# Editing a nanobody against an AMP-binding enzyme domain

Target, an AMP-binding enzyme C-terminal domain-containing protein from Pseudonocardia sp. 73-21: MVDRYKDIVKSGGKNVSSMRVEAVLHAHPGVLRAAVIGLPHQRWGEAVTAVVVSRPGAVADEKDVLGFCRDRLAGFERPKRVVFADGLPETVGGKVLTYKLRAQLAELYGG

Starting nanobody: EVQLVESGGGLVQTGDSLRLSCAASGSTSSIVIMAWFRQAPGKQRELVARVHVFGRTIYADFAKVRFTISRDTAKQTVYLQMSSLRPEDTAVYYCAVRTIFGDYWGQGTQVTVSS

Here is the predicted structure of the unmutated complex.
Amino acid sequence: MVDRYKDIVKSGGKNVSSMRVEAVLHAHPGVLRAAVIGLPHQRWGEAVTAVVVSRPGAVADEKDVLGFCRDRLAGFERPKRVVFADGLPETVGGKVLTYKLRAQLAELYGG
Amino acid sequence: EVQLVESGGGLVQTGDSLRLSCAASGSTSSIVIMAWFRQAPGKQRELVARVHVFGRTIYADFAKVRFTISRDTAKQTVYLQMSSLRPEDTAVYYCAVRTIFGDYWGQGTQVTVSS
């Protein structure tokens, strides 16, 4: 059992495992890397949000990624939005710097 | 790294319109906010307007009626359409972007509105 409370997004009063949502996203054939974070949201407290790096040549857009998640995640677990990026801020060992993502994206939903 | 190139500033008269442009190049797919700020002589830099990656816009109160921010995603260019310009709009206007890696600023373009 991995107790990683920093990997929990509390959205609409429900606990969402960022690792579970990331695992689903990594199963998408067009996704190279994914990071899932909670961002401030007036309605839900935190909104589940995906940051996705596409594989070279992939053409998946937000609608496609969200549709993939709809078939594989409960409604409260699904990302509200998908942000596409060229890469993720990472340590040398490949661990995503989630604090940096949260800081830079904090106002995505208006705060 | 993102580089920003601003254009469209100049000297105009009260009541005129101007359109500012800011083209972003480099790692632009990670841009999440594009914005315009301004700084008048002796004043602090202030937000004029910003547009988020999903299209939401936020305007300062002085800009809500007279200015429109827009983004051309294909060109990674942000625009500020300014209309009914007044002498108090005189300032250096700065383009800024926020990426998932950091924030970047342009060099600024002067807008001067004469009476």

The target site comprises a strand (R81 to A85), a loop (D86 to P89) and the helical stretch from K100 to the chain's end. Numbering is sequential along each chain, not an antibody scheme. All structures and outcomes here are computed, not measured. Each variant edits the baseline, the best nanobody so far.

## I100E/D103N

Problem: How does CDR3 respond to I100E/D103N?

Solution: The modelled interface deteriorates sharply, leaving no reliable pose. I100 originally rests against target A85, P89, L101 and L105, while D103 hydrogen-bonds to target Q104. Charge probably suits that hydrophobic patch poorly, though either edit could be responsible.

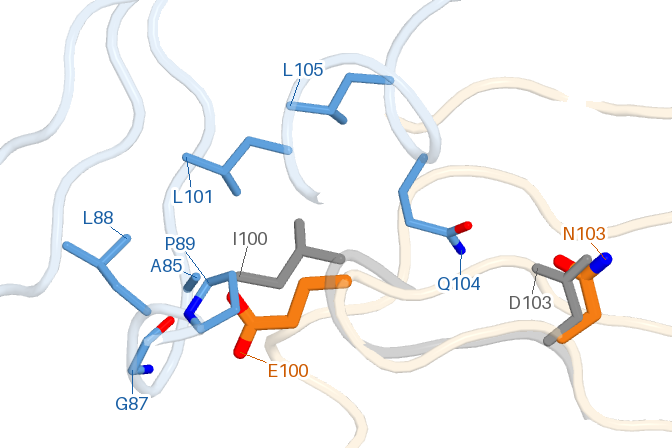
I100E/D103N overlaid on the earlier pose near target L101 and Q104, with old side chains gray, new ones orange and target residues blue. Only one of the repeated predictions is pictured each time, with dashes for its possible hydrogen bonds; only those that persist from model to model count as bonds in the text.

## R98Y/I100L

Problem: What follows from R98Y/I100L, also in CDR3?

Solution: This variant scores far below the baseline and cannot be placed confidently. Tyrosine replaces a flexible, charged arginine lying against target Q104, and leucine changes the branching at the hydrophobic patch. Their effects cannot be separated.

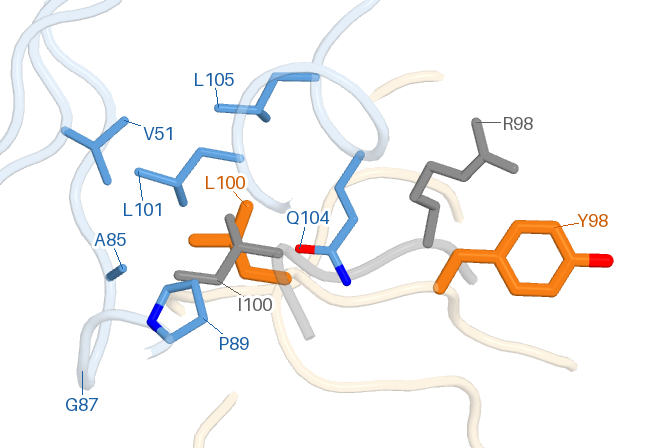
R98Y/I100L with target A85, L101, Q104 and L105.

## R98N

Problem: And R98N on its own?

Solution: It is predicted to destabilize the complex greatly, with no dependable pose. Arginine's reach toward target Q104, or its charge, may matter; short, neutral asparagine offers neither.

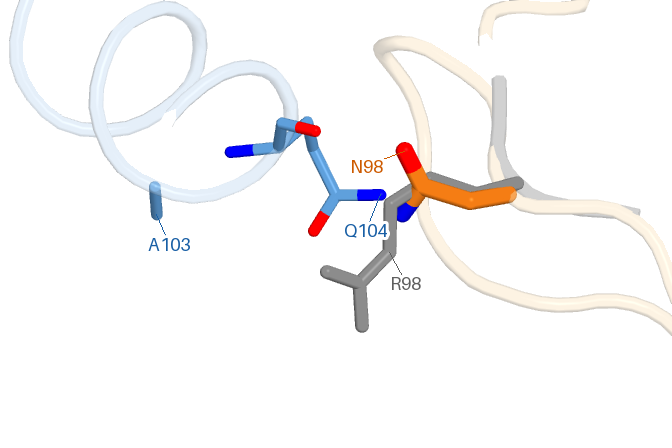
R98N overlaid on the earlier pose beside target A103 and Q104.

## D103S

Problem: What does D103S do in CDR3?

Solution: The modelled interface deteriorates, and the pose becomes uncertain. Aspartate's carboxylate is a good hydrogen-bond acceptor for target Q104, and serine is plausibly a weaker partner.

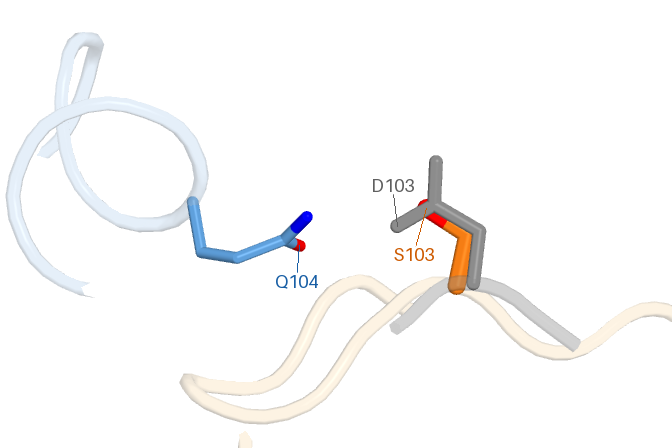
D103S beside target Q104.

## F54Y/F101W

Problem: How does F54Y/F101W, enlarging aromatics in CDR2 and CDR3, fare?

Solution: It scores below the baseline. Y54 keeps target R81 and L108 but trades V83 packing for a hydrogen bond to the V82 backbone. W101 still covers target G87, L88 and P89, bonding to D86 instead of the K100 backbone. Binder S27 takes over a D86 bond from S29, and I100 leaves target P89. The new bonds apparently do not repay the losses.

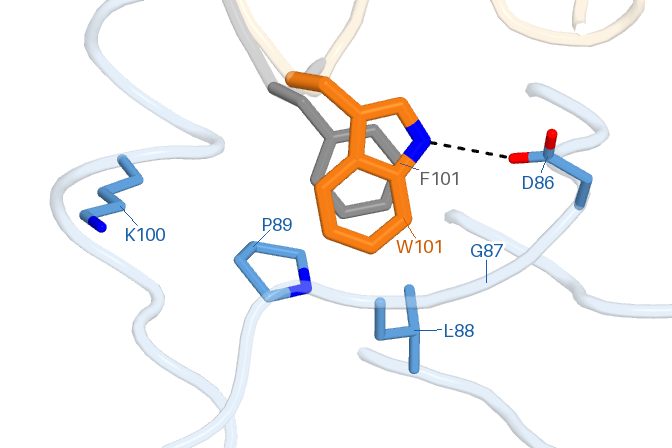
F101W with target D86 to P89 and K100.

## S29A/I100V

Problem: What happens with S29A/I100V, in CDR1 and CDR3?

Solution: The modelled interface improves, making this the new baseline. A29 gives up serine's hydrogen bonds to target D86, while binder S30 gains one to that residue's backbone. V100 keeps target A85 and L101 but releases P89 and L105. Smaller side chains may let the loops settle, though neither edit can be credited alone.

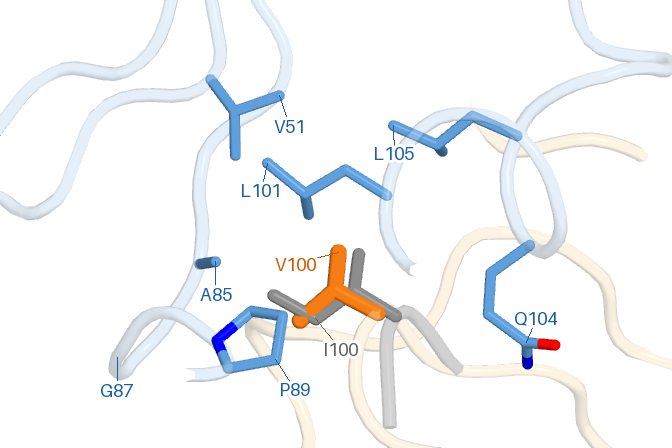
I100V with target A85, P89, L101 and L105.

## F54Y

Problem: What does F54Y do alone on this baseline?

Solution: It is predicted to destabilize the complex substantially. Tyrosine again bonds to the backbone of target V82 and loses V83 packing. Satisfying the hydroxyl may pull the ring from its hydrophobic seat.

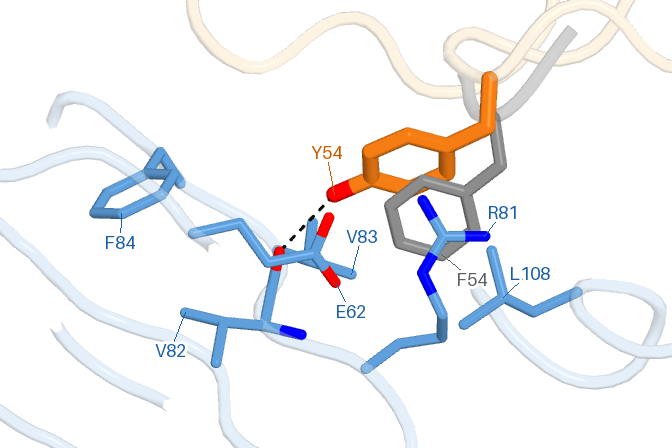
F54Y with target R81, V82, V83 and L108.

## S27F/R50L

Problem: How about S27F/R50L, adding hydrophobic residues to CDR1 and CDR2?

Solution: The variant scores far below the baseline, with no trustworthy pose. S27 only grazes target D86, whereas R50 forms a salt bridge with target E107 and bonds to the G111 backbone. Leucine can do neither, making it the likelier, though unproven, cause.

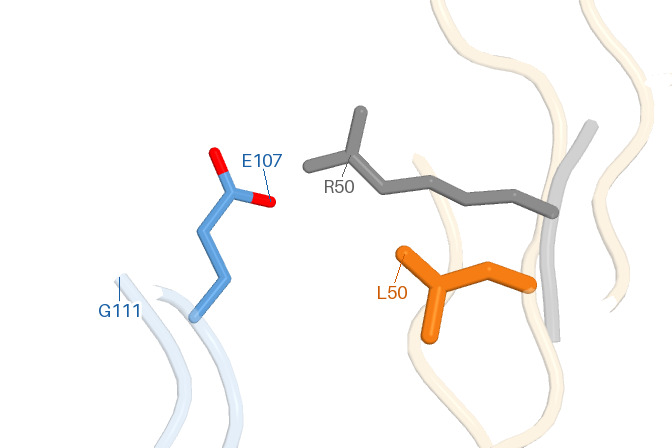
R50L beside target E107 and G111.

## H52N

Problem: Where does H52N in CDR2 lead?

Solution: The modelled interface improves greatly, and the edit joins the baseline. Histidine leans on target E107; asparagine instead packs against L108 and hydrogen-bonds to its backbone. Binder V53 also reaches L108, F54 gains target Y109, and R56 exchanges G110 packing for a bond to the Y109 backbone. The compact amide seems to seat CDR2 against the helix end, where backbone carbonyls are typically available.

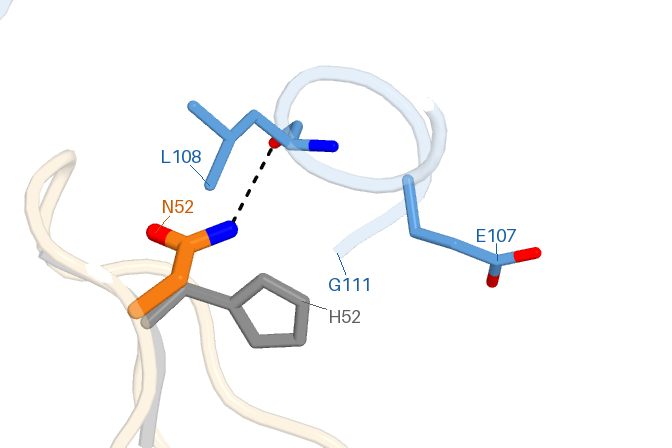
H52N with target E107, L108 and G111.

## F54G/R98L

Problem: What is the effect of F54G/R98L, in CDR2 and CDR3?

Solution: The modelled interface deteriorates severely, and no pose is convincing. Glycine removes the ring spanning target R81, V83, L108 and Y109, while leucine replaces the arginine beside Q104. Either loss might suffice.

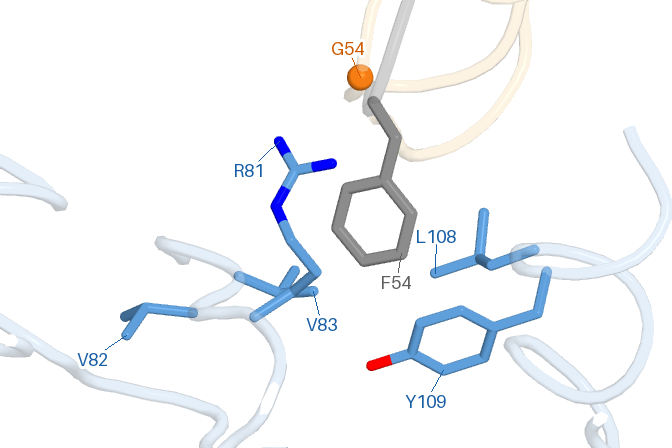
F54G overlaid on the earlier pose near target R81, V83, L108 and Y109.

## N52D/F54K

Problem: How does CDR2 respond to the charges of N52D/F54K?

Solution: The pair is predicted to destabilize the complex heavily, leaving the pose unresolved. Aspartate lacks the amide donor that presumably serves target L108's backbone, and lysine brings positive charge to a largely hydrophobic surface beside target R81. Both may contribute.

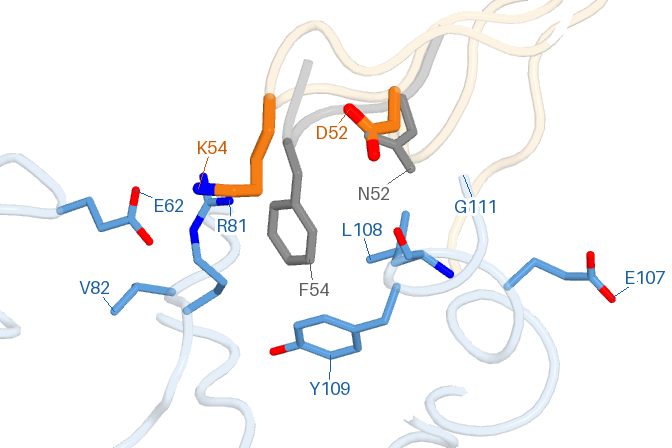
N52D/F54K overlaid on the earlier pose near target R81, E107 and L108.

## F101S

Problem: What comes of F101S in CDR3?

Solution: It scores far below the baseline. Phenylalanine covers target G87, L88 and P89, and its backbone bonds to K100; serine merely brushes Q104. Binder V53, R56 and V100 also lose packing, suggesting that the ring steadies the whole interface.

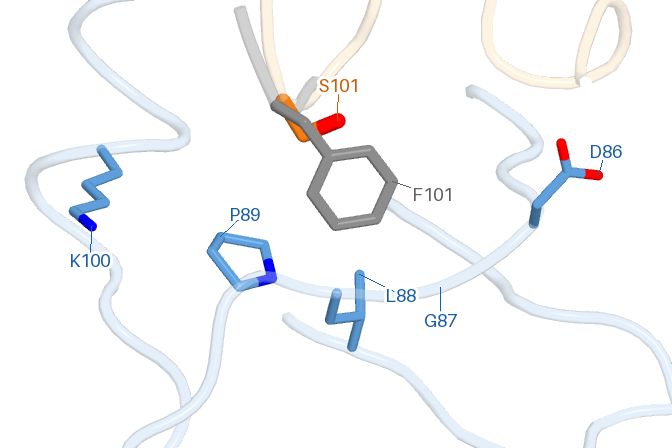
F101S with target D86 to P89 and K100.

## G102A

Problem: What about the neighboring edit, G102A?

Solution: The modelled interface is essentially unchanged, so the baseline keeps glycine. Both residues only skim target Q104, and the added methyl appears to find little to do.

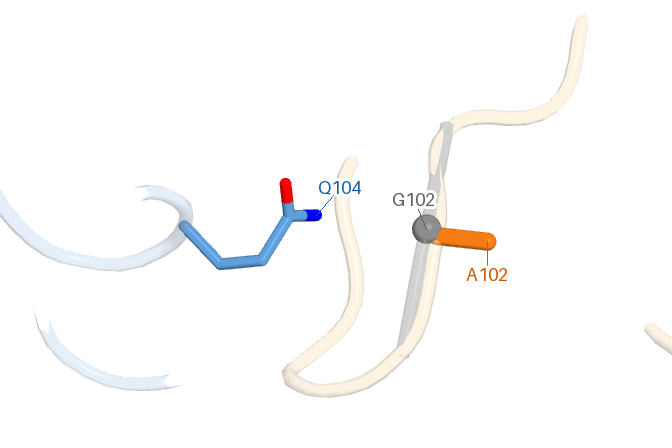
G102A beside target Q104.

## F101L

Problem: How does F101L compare with the baseline?

Solution: It scores below it. Leucine keeps the packing on target G87 to P89 but loses the K100 bond. Binder V100 gains target V51 and G102 bonds to Q104, yet CDR2 loses packing on L108 and Y109. The nanobody may shift to accommodate the smaller side chain.

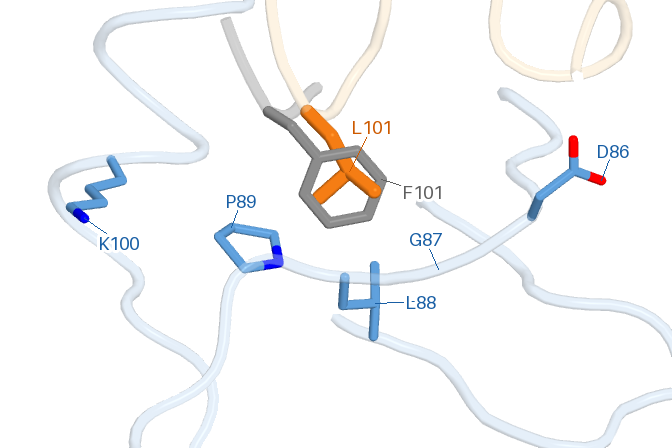
F101L with target D86 to P89 and K100.

## F101I

Problem: And its isomer, F101I?

Solution: This edit is predicted to destabilize the complex. Of phenylalanine's target partners, isoleucine retains only L88. Hydrophobicity alone seems insufficient without the ring's shape.

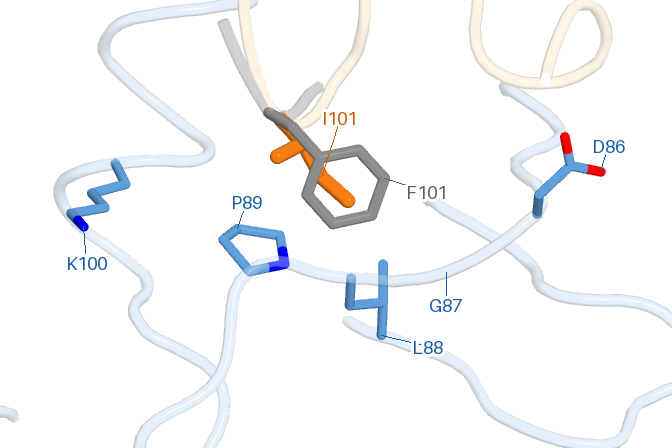
F101I with target D86 to P89 and K100.

## R50D/R56M

Problem: What results from R50D/R56M in CDR2?

Solution: The modelled interface deteriorates drastically, without a credible pose. Aspartate could repel target E107, R50's salt-bridge partner, and methionine cannot reproduce an arginine side chain's hydrogen bonding near the target Y109 backbone. Neither effect is isolated.

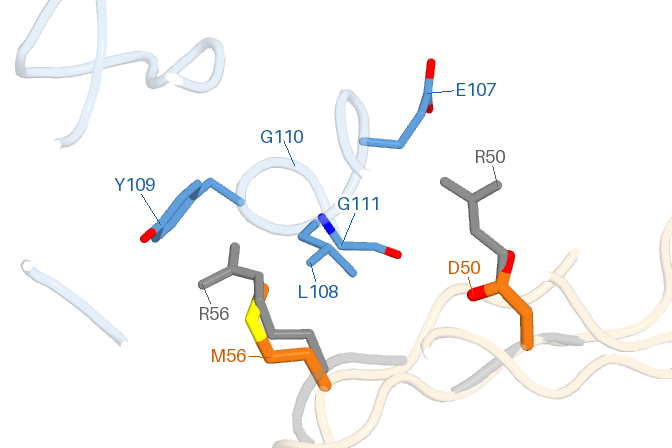
R50D/R56M overlaid on the earlier pose near target E107, Y109 and G111.

## What the target favors

The best design carries S29A/H52N/I100V and scores far above the start, with a confidently predicted interface.

Final nanobody: EVQLVESGGGLVQTGDSLRLSCAASGSTASIVIMAWFRQAPGKQRELVARVNVFGRTIYADFAKVRFTISRDTAKQTVYLQMSSLRPEDTAVYYCAVRTVFGDYWGQGTQVTVSS

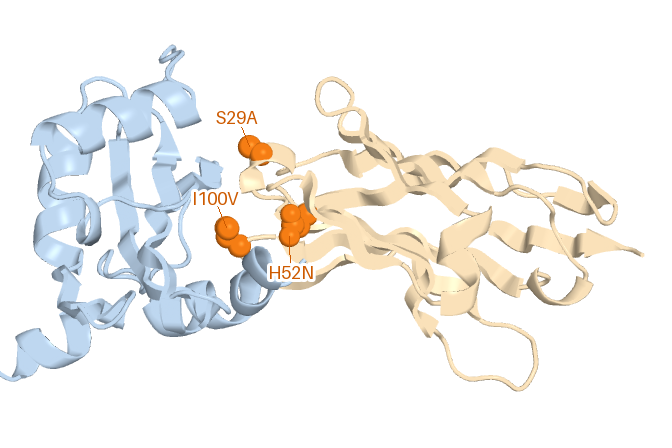
The final complex, with the target pale blue, the binder pale orange and side chains that differ from the start as orange spheres.

The predictions favor two phenylalanine anchors: binder F54 against target R81, V83, L108 and Y109, and F101 against the G87 to P89 loop. At the helix end they prefer a small amide, N52, bonding to target L108's backbone. Binder R98 and D103 suit target Q104.

Edits tested only in pairs give weaker support to R50 opposite target E107, R56 beside Y109, compact hydrophobic V100 against A85 and L101, and small A29 near D86.

The models discourage a hydroxyl on the ring at binder position 54, smaller side chains at 101, and shortening R98 or D103. Charge on the hydrophobic patches also looks risky, and a new hydrogen bond may not repay the packing it displaces.